Tuning a Minibinder Against a HicB Family Antitoxin

The starting design is a 73-residue minibinder that lays its fourth strand along a strand of its target, a HicB family antitoxin from Bacillota. All structures and binding outcomes here are predicted by computer, not measured in a laboratory.

Target: MKTLDYYMGLNYKIEIVKDQTEGGYVLSVPELKGCLTCADNLEKGMELIKDAKKQWLMAALESKYQIMEPNALEDYSGQFKLRLPKSLHKDLAEKSKQEGISMNQYCLYLLSKNSSLPAENR

Starting binder: SRETIRITKGNNTAYLIVIFRDGIFRLNLILARRNPNTGEVKESYLAVFVTKSPRRARRHKARLIAQAEEDVN

Predicted complex (target, then binder):
Amino acid sequence: MKTLDYYMGLNYKIEIVKDQTEGGYVLSVPELKGCLTCADNLEKGMELIKDAKKQWLMAALESKYQIMEPNALEDYSGQFKLRLPKSLHKDLAEKSKQEGISMNQYCLYLLSKNSSLPAENR
Amino acid sequence: SRETIRITKGNNTAYLIVIFRDGIFRLNLILARRNPNTGEVKESYLAVFVTKSPRRARRHKARLIAQAEEDVN
Repeated sequence: MKTLDYYMGLNYKIEIVKDQTEGGYVLSVPELKGCLTCADNLEKGMELIKDAKKQWLMAALESKYQIMEPNALEDYSGQFKLRLPKSLHKDLAEKSKQEGISMNQYCLYLLSKNSSLPAENR
Repeated sequence: SRETIRITKGNNTAYLIVIFRDGIFRLNLILARRNPNTGEVKESYLAVFVTKSPRRARRHKARLIAQAEEDVN
């Protein structure tokens, strides 16, 4: 079981946008859903978002809530090149057209259906 | 100071905990879901909001209450 110190040492992203409603800034940790603060200047905002992150992580650890780590998927672009036999290429093109979707979408469907995905019903 | 707002619907209870200490408002929204078949309760953290501004604390308290009302459904 990982500790608070472990997660506090990870490089979570901090997102900063202007607060259109009240001025100043809204700061959030997008990888920790619901973790935010608002502040009139960025120096104060950085202090407050650090406090919010600590609070979020402490509570999640107590509740055994799954904690997303930063950059969990950054090593994977979601793209790769695939070379196909000509007959398979023709078959995929024909079947995707019959389904009314792109070949990319049809291949994604086949890969998802036939891969050992985590149970969607958990 | 500390305030807890509890919203319950069926097997779901949301707790909005508002703490003011050392000049900082800390708002925590927690959802507890009870499995009606086993009686097990699982708690999920839905939000943490921190501010020094009383006006922002009031606005985001209202936002989190509305979120809690939706999330207990």

Binder Val48 and Val50 make backbone hydrogen bonds with the target's Gly34 to Thr37 stretch, while binder Tyr45 and Phe49 add packing. Binder Arg26 pairs with target Asp51, and Arg56 and Arg59 in the binder's first helix face an acidic patch formed by target Asp19, Glu22 and Asp40. Each variant is compared with its parent sequence, the best design so far.

1. Problem: Is R26M harmful or helpful? Solution: Harmful, the prediction suggests, so the parent sequence stays. Arg26, on the binder's third strand, forms a salt bridge with target Asp51 and rests against target Gln55. The variant cannot be placed reliably on the target, perhaps because neutral methionine gives up that charge pairing.

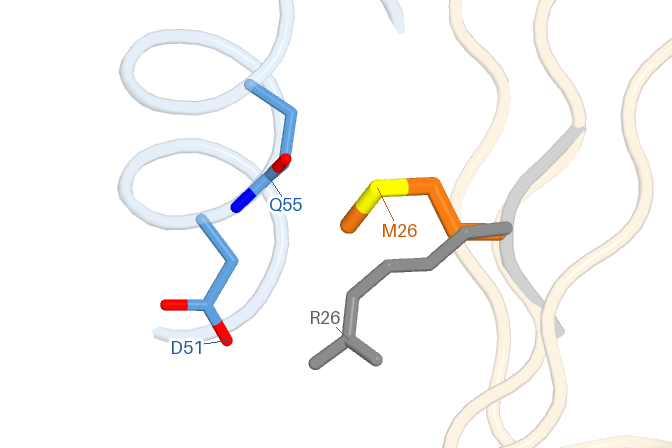
R26M beside target Asp51 and Gln55, with the old side chain gray, the new one orange and target residues blue. Throughout, dashed lines are the polar contacts of just the one model drawn; the text goes by what most predictions agree on, which may be fewer bonds.

2. Problem: Does the variant with V50Y and R59Y enhance binding? Solution: No, it reduces predicted binding and is dropped. Binder Val50 bonds to the target strand and touches target Ala52, while binder Arg59 pairs with target Asp19 and Glu22. No dependable complex emerges. Crowding at the strand or lost charge could be responsible, but the mutations cannot be separated.

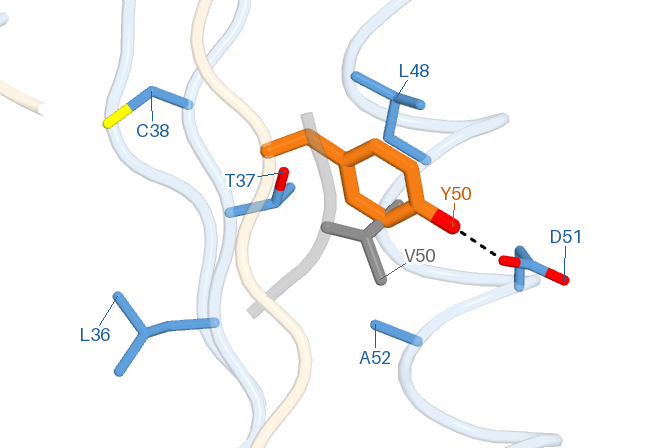
V50Y near target Leu36, Thr37, Leu48 and Ala52.

3. Problem: Should I expect N28I to boost binding? Solution: Yes, a large boost is predicted, and this becomes the parent sequence. On the binder's third strand, Asn28 only grazes target Gln55, and Ile28 only grazes target Ala59. Elsewhere, binder Leu46 gains packing against target Trp56 and binder Glu43 hydrogen-bonds to target Ser63, while binder Tyr45 leaves target Ala59. Isoleucine favors strands and may help indirectly by settling the sheet.

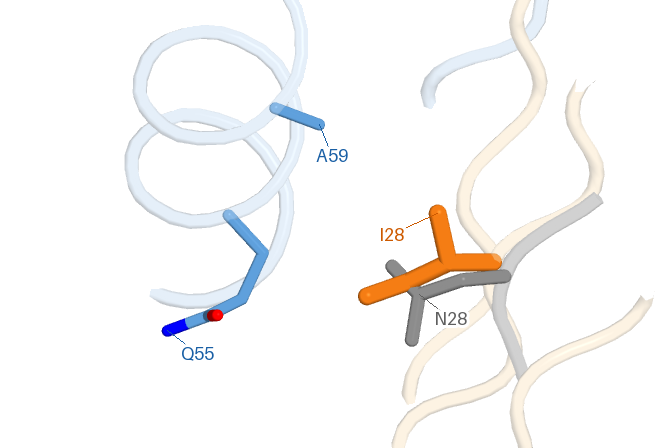
N28I beside target Gln55 and Ala59.

4. Problem: The claim is that E43Y with R56Y binds better than the parent sequence. Agree or disagree? Solution: Agree, it is predicted to bind better, and both mutations carry forward. Binder Tyr43 still touches target Ser63, without the hydrogen bond. Binder Tyr56 gives up arginine's salt bridges but lies against target Cys38 and Ala39 and hydrogen-bonds to target Asp40. Binder His60 also reaches that cysteine. Better packing may outweigh the lost polar contacts, though either mutation could supply the gain.

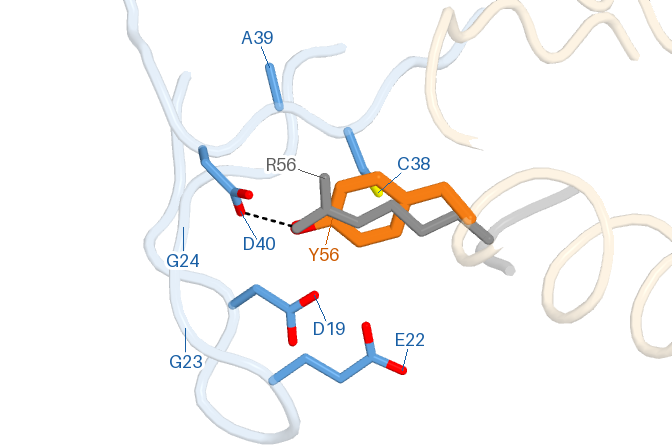
R56Y among target Glu22, Cys38, Ala39 and Asp40.

5. Problem: Is L46W harmful or helpful? Solution: Very harmful in the model, so leucine stays. Leu46, on the binder's fourth strand, nestles against target Trp56, Ala59, Ala60 and Tyr65. Tryptophan keeps these partners and adds a hydrogen bond to the backbone of target Trp56. The contacts do not explain the decline, though the large ring may fit awkwardly.

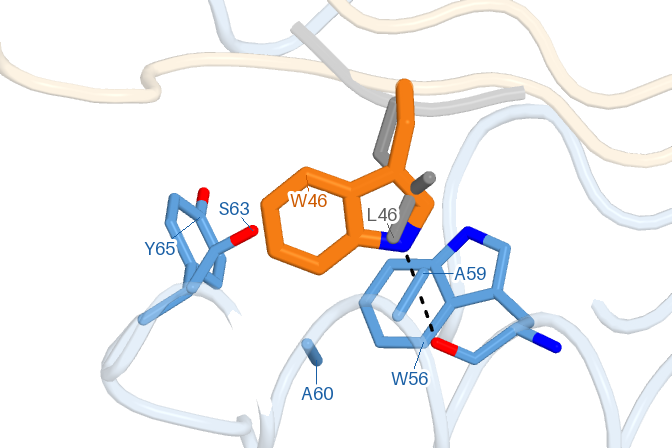
L46W against target Trp56, Ala59, Ala60 and Tyr65.

6. Problem: Does the Y56K variant enhance binding? Solution: No, computed binding falls, and tyrosine is retained. Lysine still touches target Cys38 but loses target Ala39 and the hydrogen bond to target Asp40, and binder His60 leaves the cysteine. Despite the acids nearby, this spot seems to prefer a ring to a flexible positive side chain.

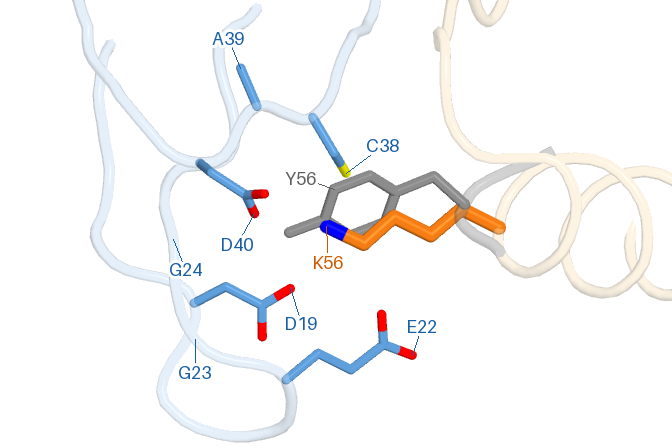
Y56K near target Cys38, Ala39 and Asp40.

7. Problem: Should I expect A47T with F49Y to boost binding? Solution: No, expect a steep decline; neither is kept. Binder residue 47 still meets target Gly34, and binder residue 49 still covers target Leu36, Thr37 and Cys38. However, binder Tyr56 and His60 both lose that cysteine. Added bulk or polarity on the strand may displace the binder's helix, through either mutation.

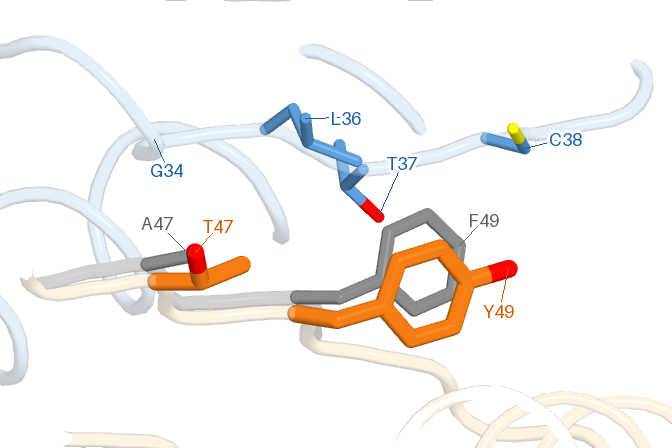
A47T and F49Y along target Gly34, Leu36, Thr37 and Cys38.

8. Problem: The claim is that V48I makes a better binder. Agree or disagree? Solution: Disagree; predicted binding is far worse, and valine stays. Binder Val48 pairs its backbone with target Gly34 and Leu36 and tucks its side chain against target Ala52, Gln55 and Trp56. Isoleucine leaves the binding arrangement uncertain, suggesting little room for even one more carbon.

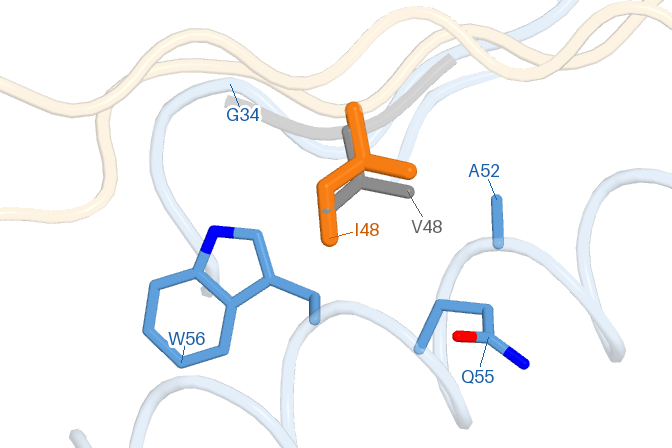
V48I among target Gly34, Ala52, Gln55 and Trp56.

9. Problem: Is L46F harmful or helpful? Solution: Strongly harmful, by prediction, and it is discarded. Phenylalanine retains leucine's partners around target Trp56 and also reaches target Ser63, so lost contacts are not the explanation. Together with the tryptophan result, this suggests that an aromatic ring suits binder position 46 poorly.

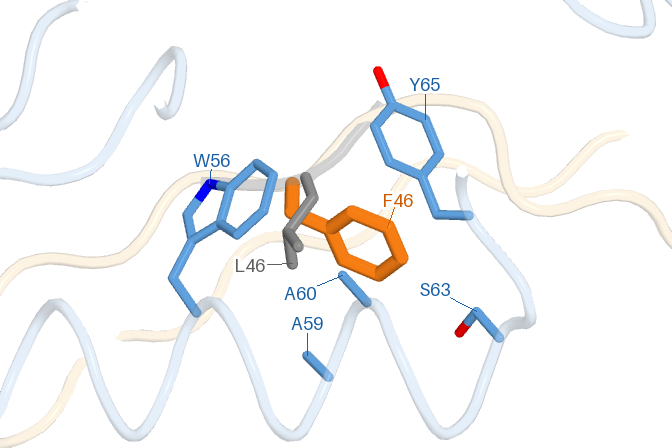
L46F beside target Trp56, Ala59, Ala60, Ser63 and Tyr65.

10. Problem: Does the V48W variant enhance binding? Solution: No, it sharply reduces modelled binding, so the parent sequence stands. No trustworthy placement is found for the variant. Tryptophan probably overfills valine's space beside target Ala52, Gln55 and Trp56, which could pry the paired strands apart.

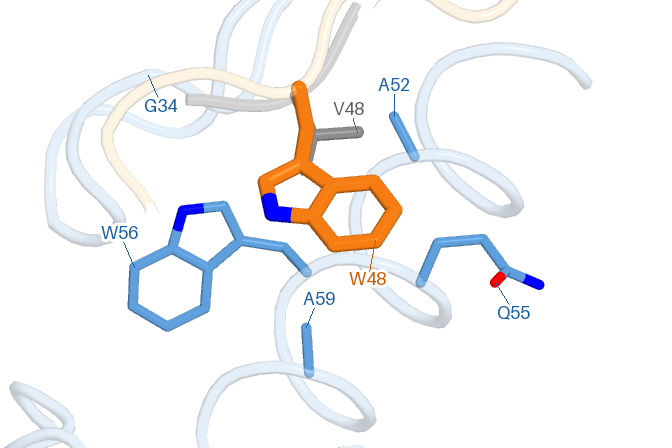
V48W facing target Gly34, Ala52, Gln55 and Trp56.

11. Problem: Should I expect K52R to boost binding? Solution: No, expect essentially no change, and lysine remains. This binder loop residue only brushes target Leu48 in either form. Exchanging one long positive side chain for another at the rim presumably alters little that the target feels.

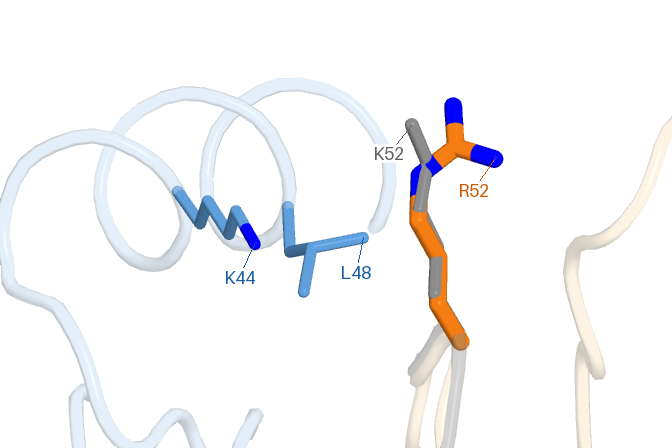
K52R near target Lys44 and Leu48.

12. Problem: The claim is that A47S with F49Q improves on the parent sequence. Agree or disagree? Solution: Disagree; it is predicted to bind much worse and is set aside. Binder Ser47 adds a hydrogen bond to the backbone of target Gly34, and binder Val50 gains target Leu48. But binder Gln49 touches only target Leu36, losing target Thr37 and Cys38. The missing ring is a plausible cause, although serine may contribute.

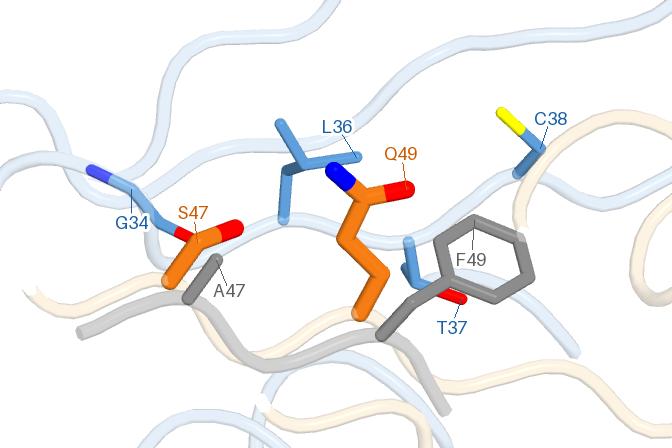
A47S and F49Q along target Gly34, Leu36, Thr37 and Cys38.

13. Problem: Is F49I harmful or helpful? Solution: Harmful, according to the calculation, so phenylalanine stays. Isoleucine keeps target Leu36 but loses target Thr37 and Cys38, and a new hydrogen bond from binder Thr51 to that cysteine's backbone does not compensate. This single mutation suggests that the position needs the ring's reach as well as its hydrophobicity.

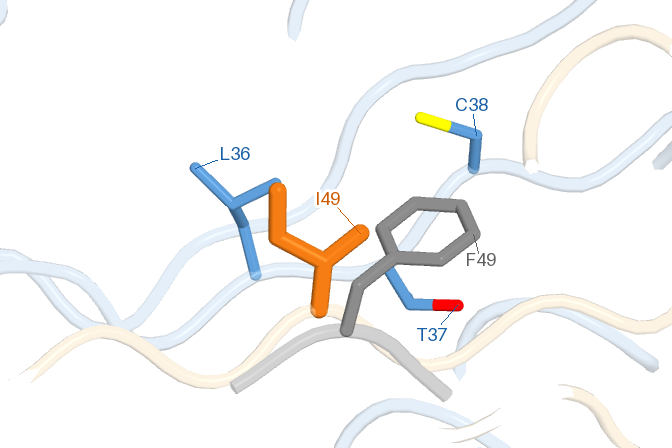
F49I over target Leu36, Thr37 and Cys38.

14. Problem: Does the variant with R21E and Y56K enhance binding? Solution: No, it lowers predicted binding, and neither mutation is adopted. Residue 21, on the binder's second strand, has no lasting target contact in either form. Binder Lys56 now forms a salt bridge with target Asp40, but tyrosine's packing is gone and binder His60 again leaves target Cys38. Y56K was unfavorable alone, so it may account for this decline.

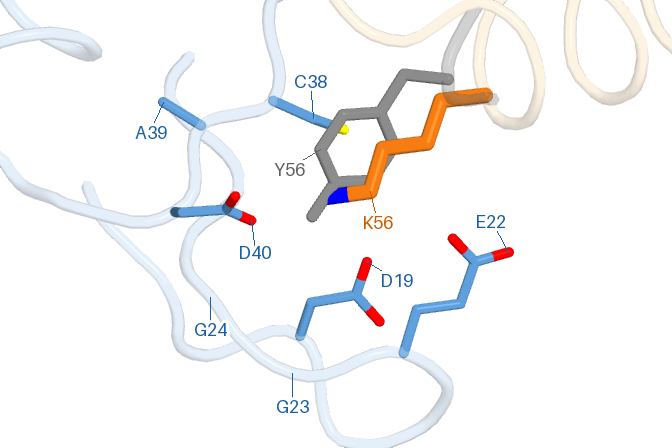
Y56K with target Glu22, Cys38, Ala39 and Asp40.

15. Problem: Should I expect Y45V to boost binding? Solution: Yes, a boost is predicted, and the variant becomes the parent sequence. Binder Tyr45 merely skims target Tyr65, whereas Val45 sits against target Trp56, Ala59, Ala60 and Tyr65. Binder Leu46 gives up the tryptophan and both alanines, and binder Ser44 gains target Tyr65. This part of the fourth strand appears to shift, letting compact valine take over the hydrophobic patch.

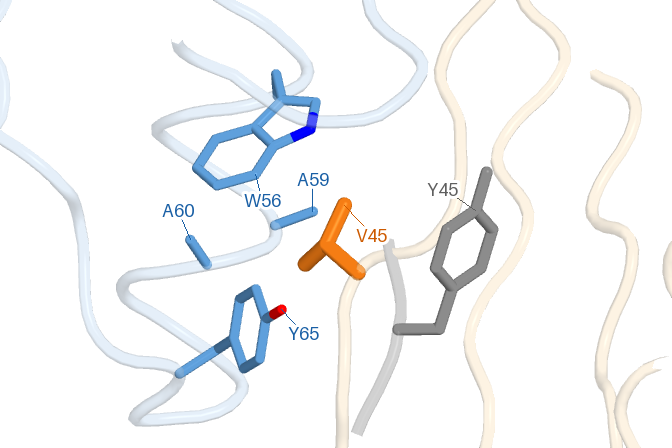
Y45V, with the old binder laid onto the new pose, beside target Trp56, Ala59, Ala60 and Tyr65.

16. Problem: The claim is that Y56F binds better than the parent sequence. Agree or disagree? Solution: Disagree; the two are predicted to be about equal, so tyrosine remains. Phenylalanine still lies against target Cys38 but cannot hydrogen-bond to target Asp40, and binder Arg59 loses its salt bridge to target Asp19. Read alongside the lysine variants, this implies that the ring matters more than its hydroxyl.

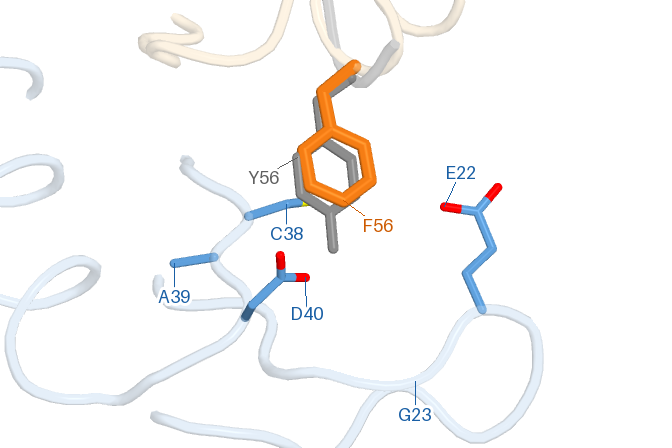
Y56F near target Cys38, Ala39 and Asp40.

17. Problem: Is P54E harmful or helpful? Solution: Neither, as modelled, and proline is kept. Residue 54 lies in the binder's first helix, and neither side chain consistently reaches the target. The added negative charge is probably too far from the interface to matter.

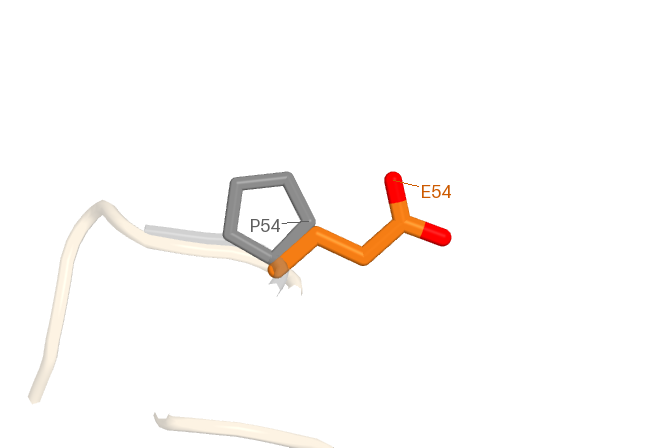
P54E, with no target residue close enough to draw.

18. Problem: Does the T4I variant enhance binding? Solution: No, predicted binding is about the same, and the parent sequence stands. Residue 4, on the binder's first strand, makes no stable target contact before or after, so isoleucine presumably has no target surface to bury.

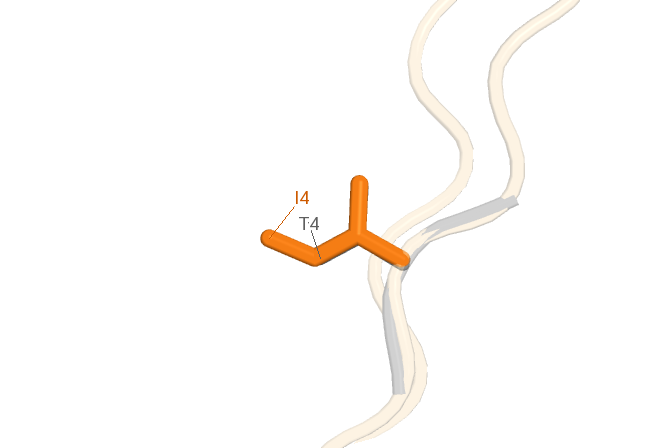
T4I, with no target residue within drawing range.

The best design overall is variant 15, which carries N28I, E43Y, Y45V and R56Y and is predicted, with a confidently modelled interface, to bind far better than the start.

Final binder: SRETIRITKGNNTAYLIVIFRDGIFRLILILARRNPNTGEVKYSVLAVFVTKSPRYARRHKARLIAQAEEDVN

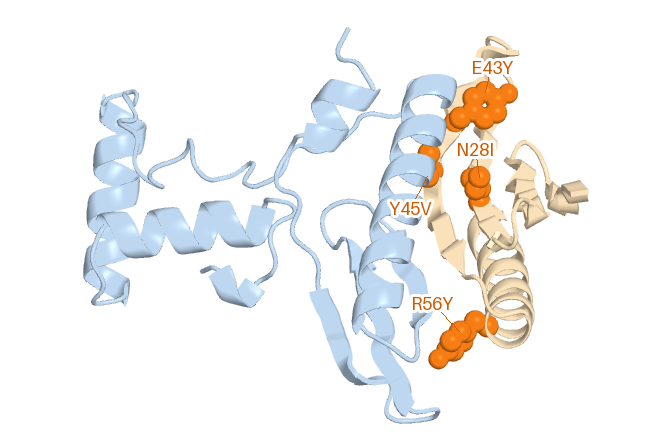
The final complex, with the target pale blue, the binder pale orange and side chains that differ from the start as orange spheres.

Against this target, the predictions favor a binder strand that pairs with the target backbone through Val48 and Val50. Along it, they favor small Ala47 beside target Gly34, Phe49 across target Leu36 to Cys38, and compact Val45 on the patch around target Trp56. Ile28 on the binder's third strand is strongly favored despite little direct contact.

Around this core, the favored design has an aromatic ring at binder position 56 against target Cys38 and binder Tyr43 against target Ser63. It keeps binder Arg26 for target Asp51, and binder Arg55 and Arg59 for the acidic patch around target Glu22. On the binder, the predictions argue against enlarging Val48, putting rings at 46, replacing Phe49, or using methionine at 26 or lysine at 56. An extra hydrogen bond or salt bridge appears to be a poor trade for a side chain that fits.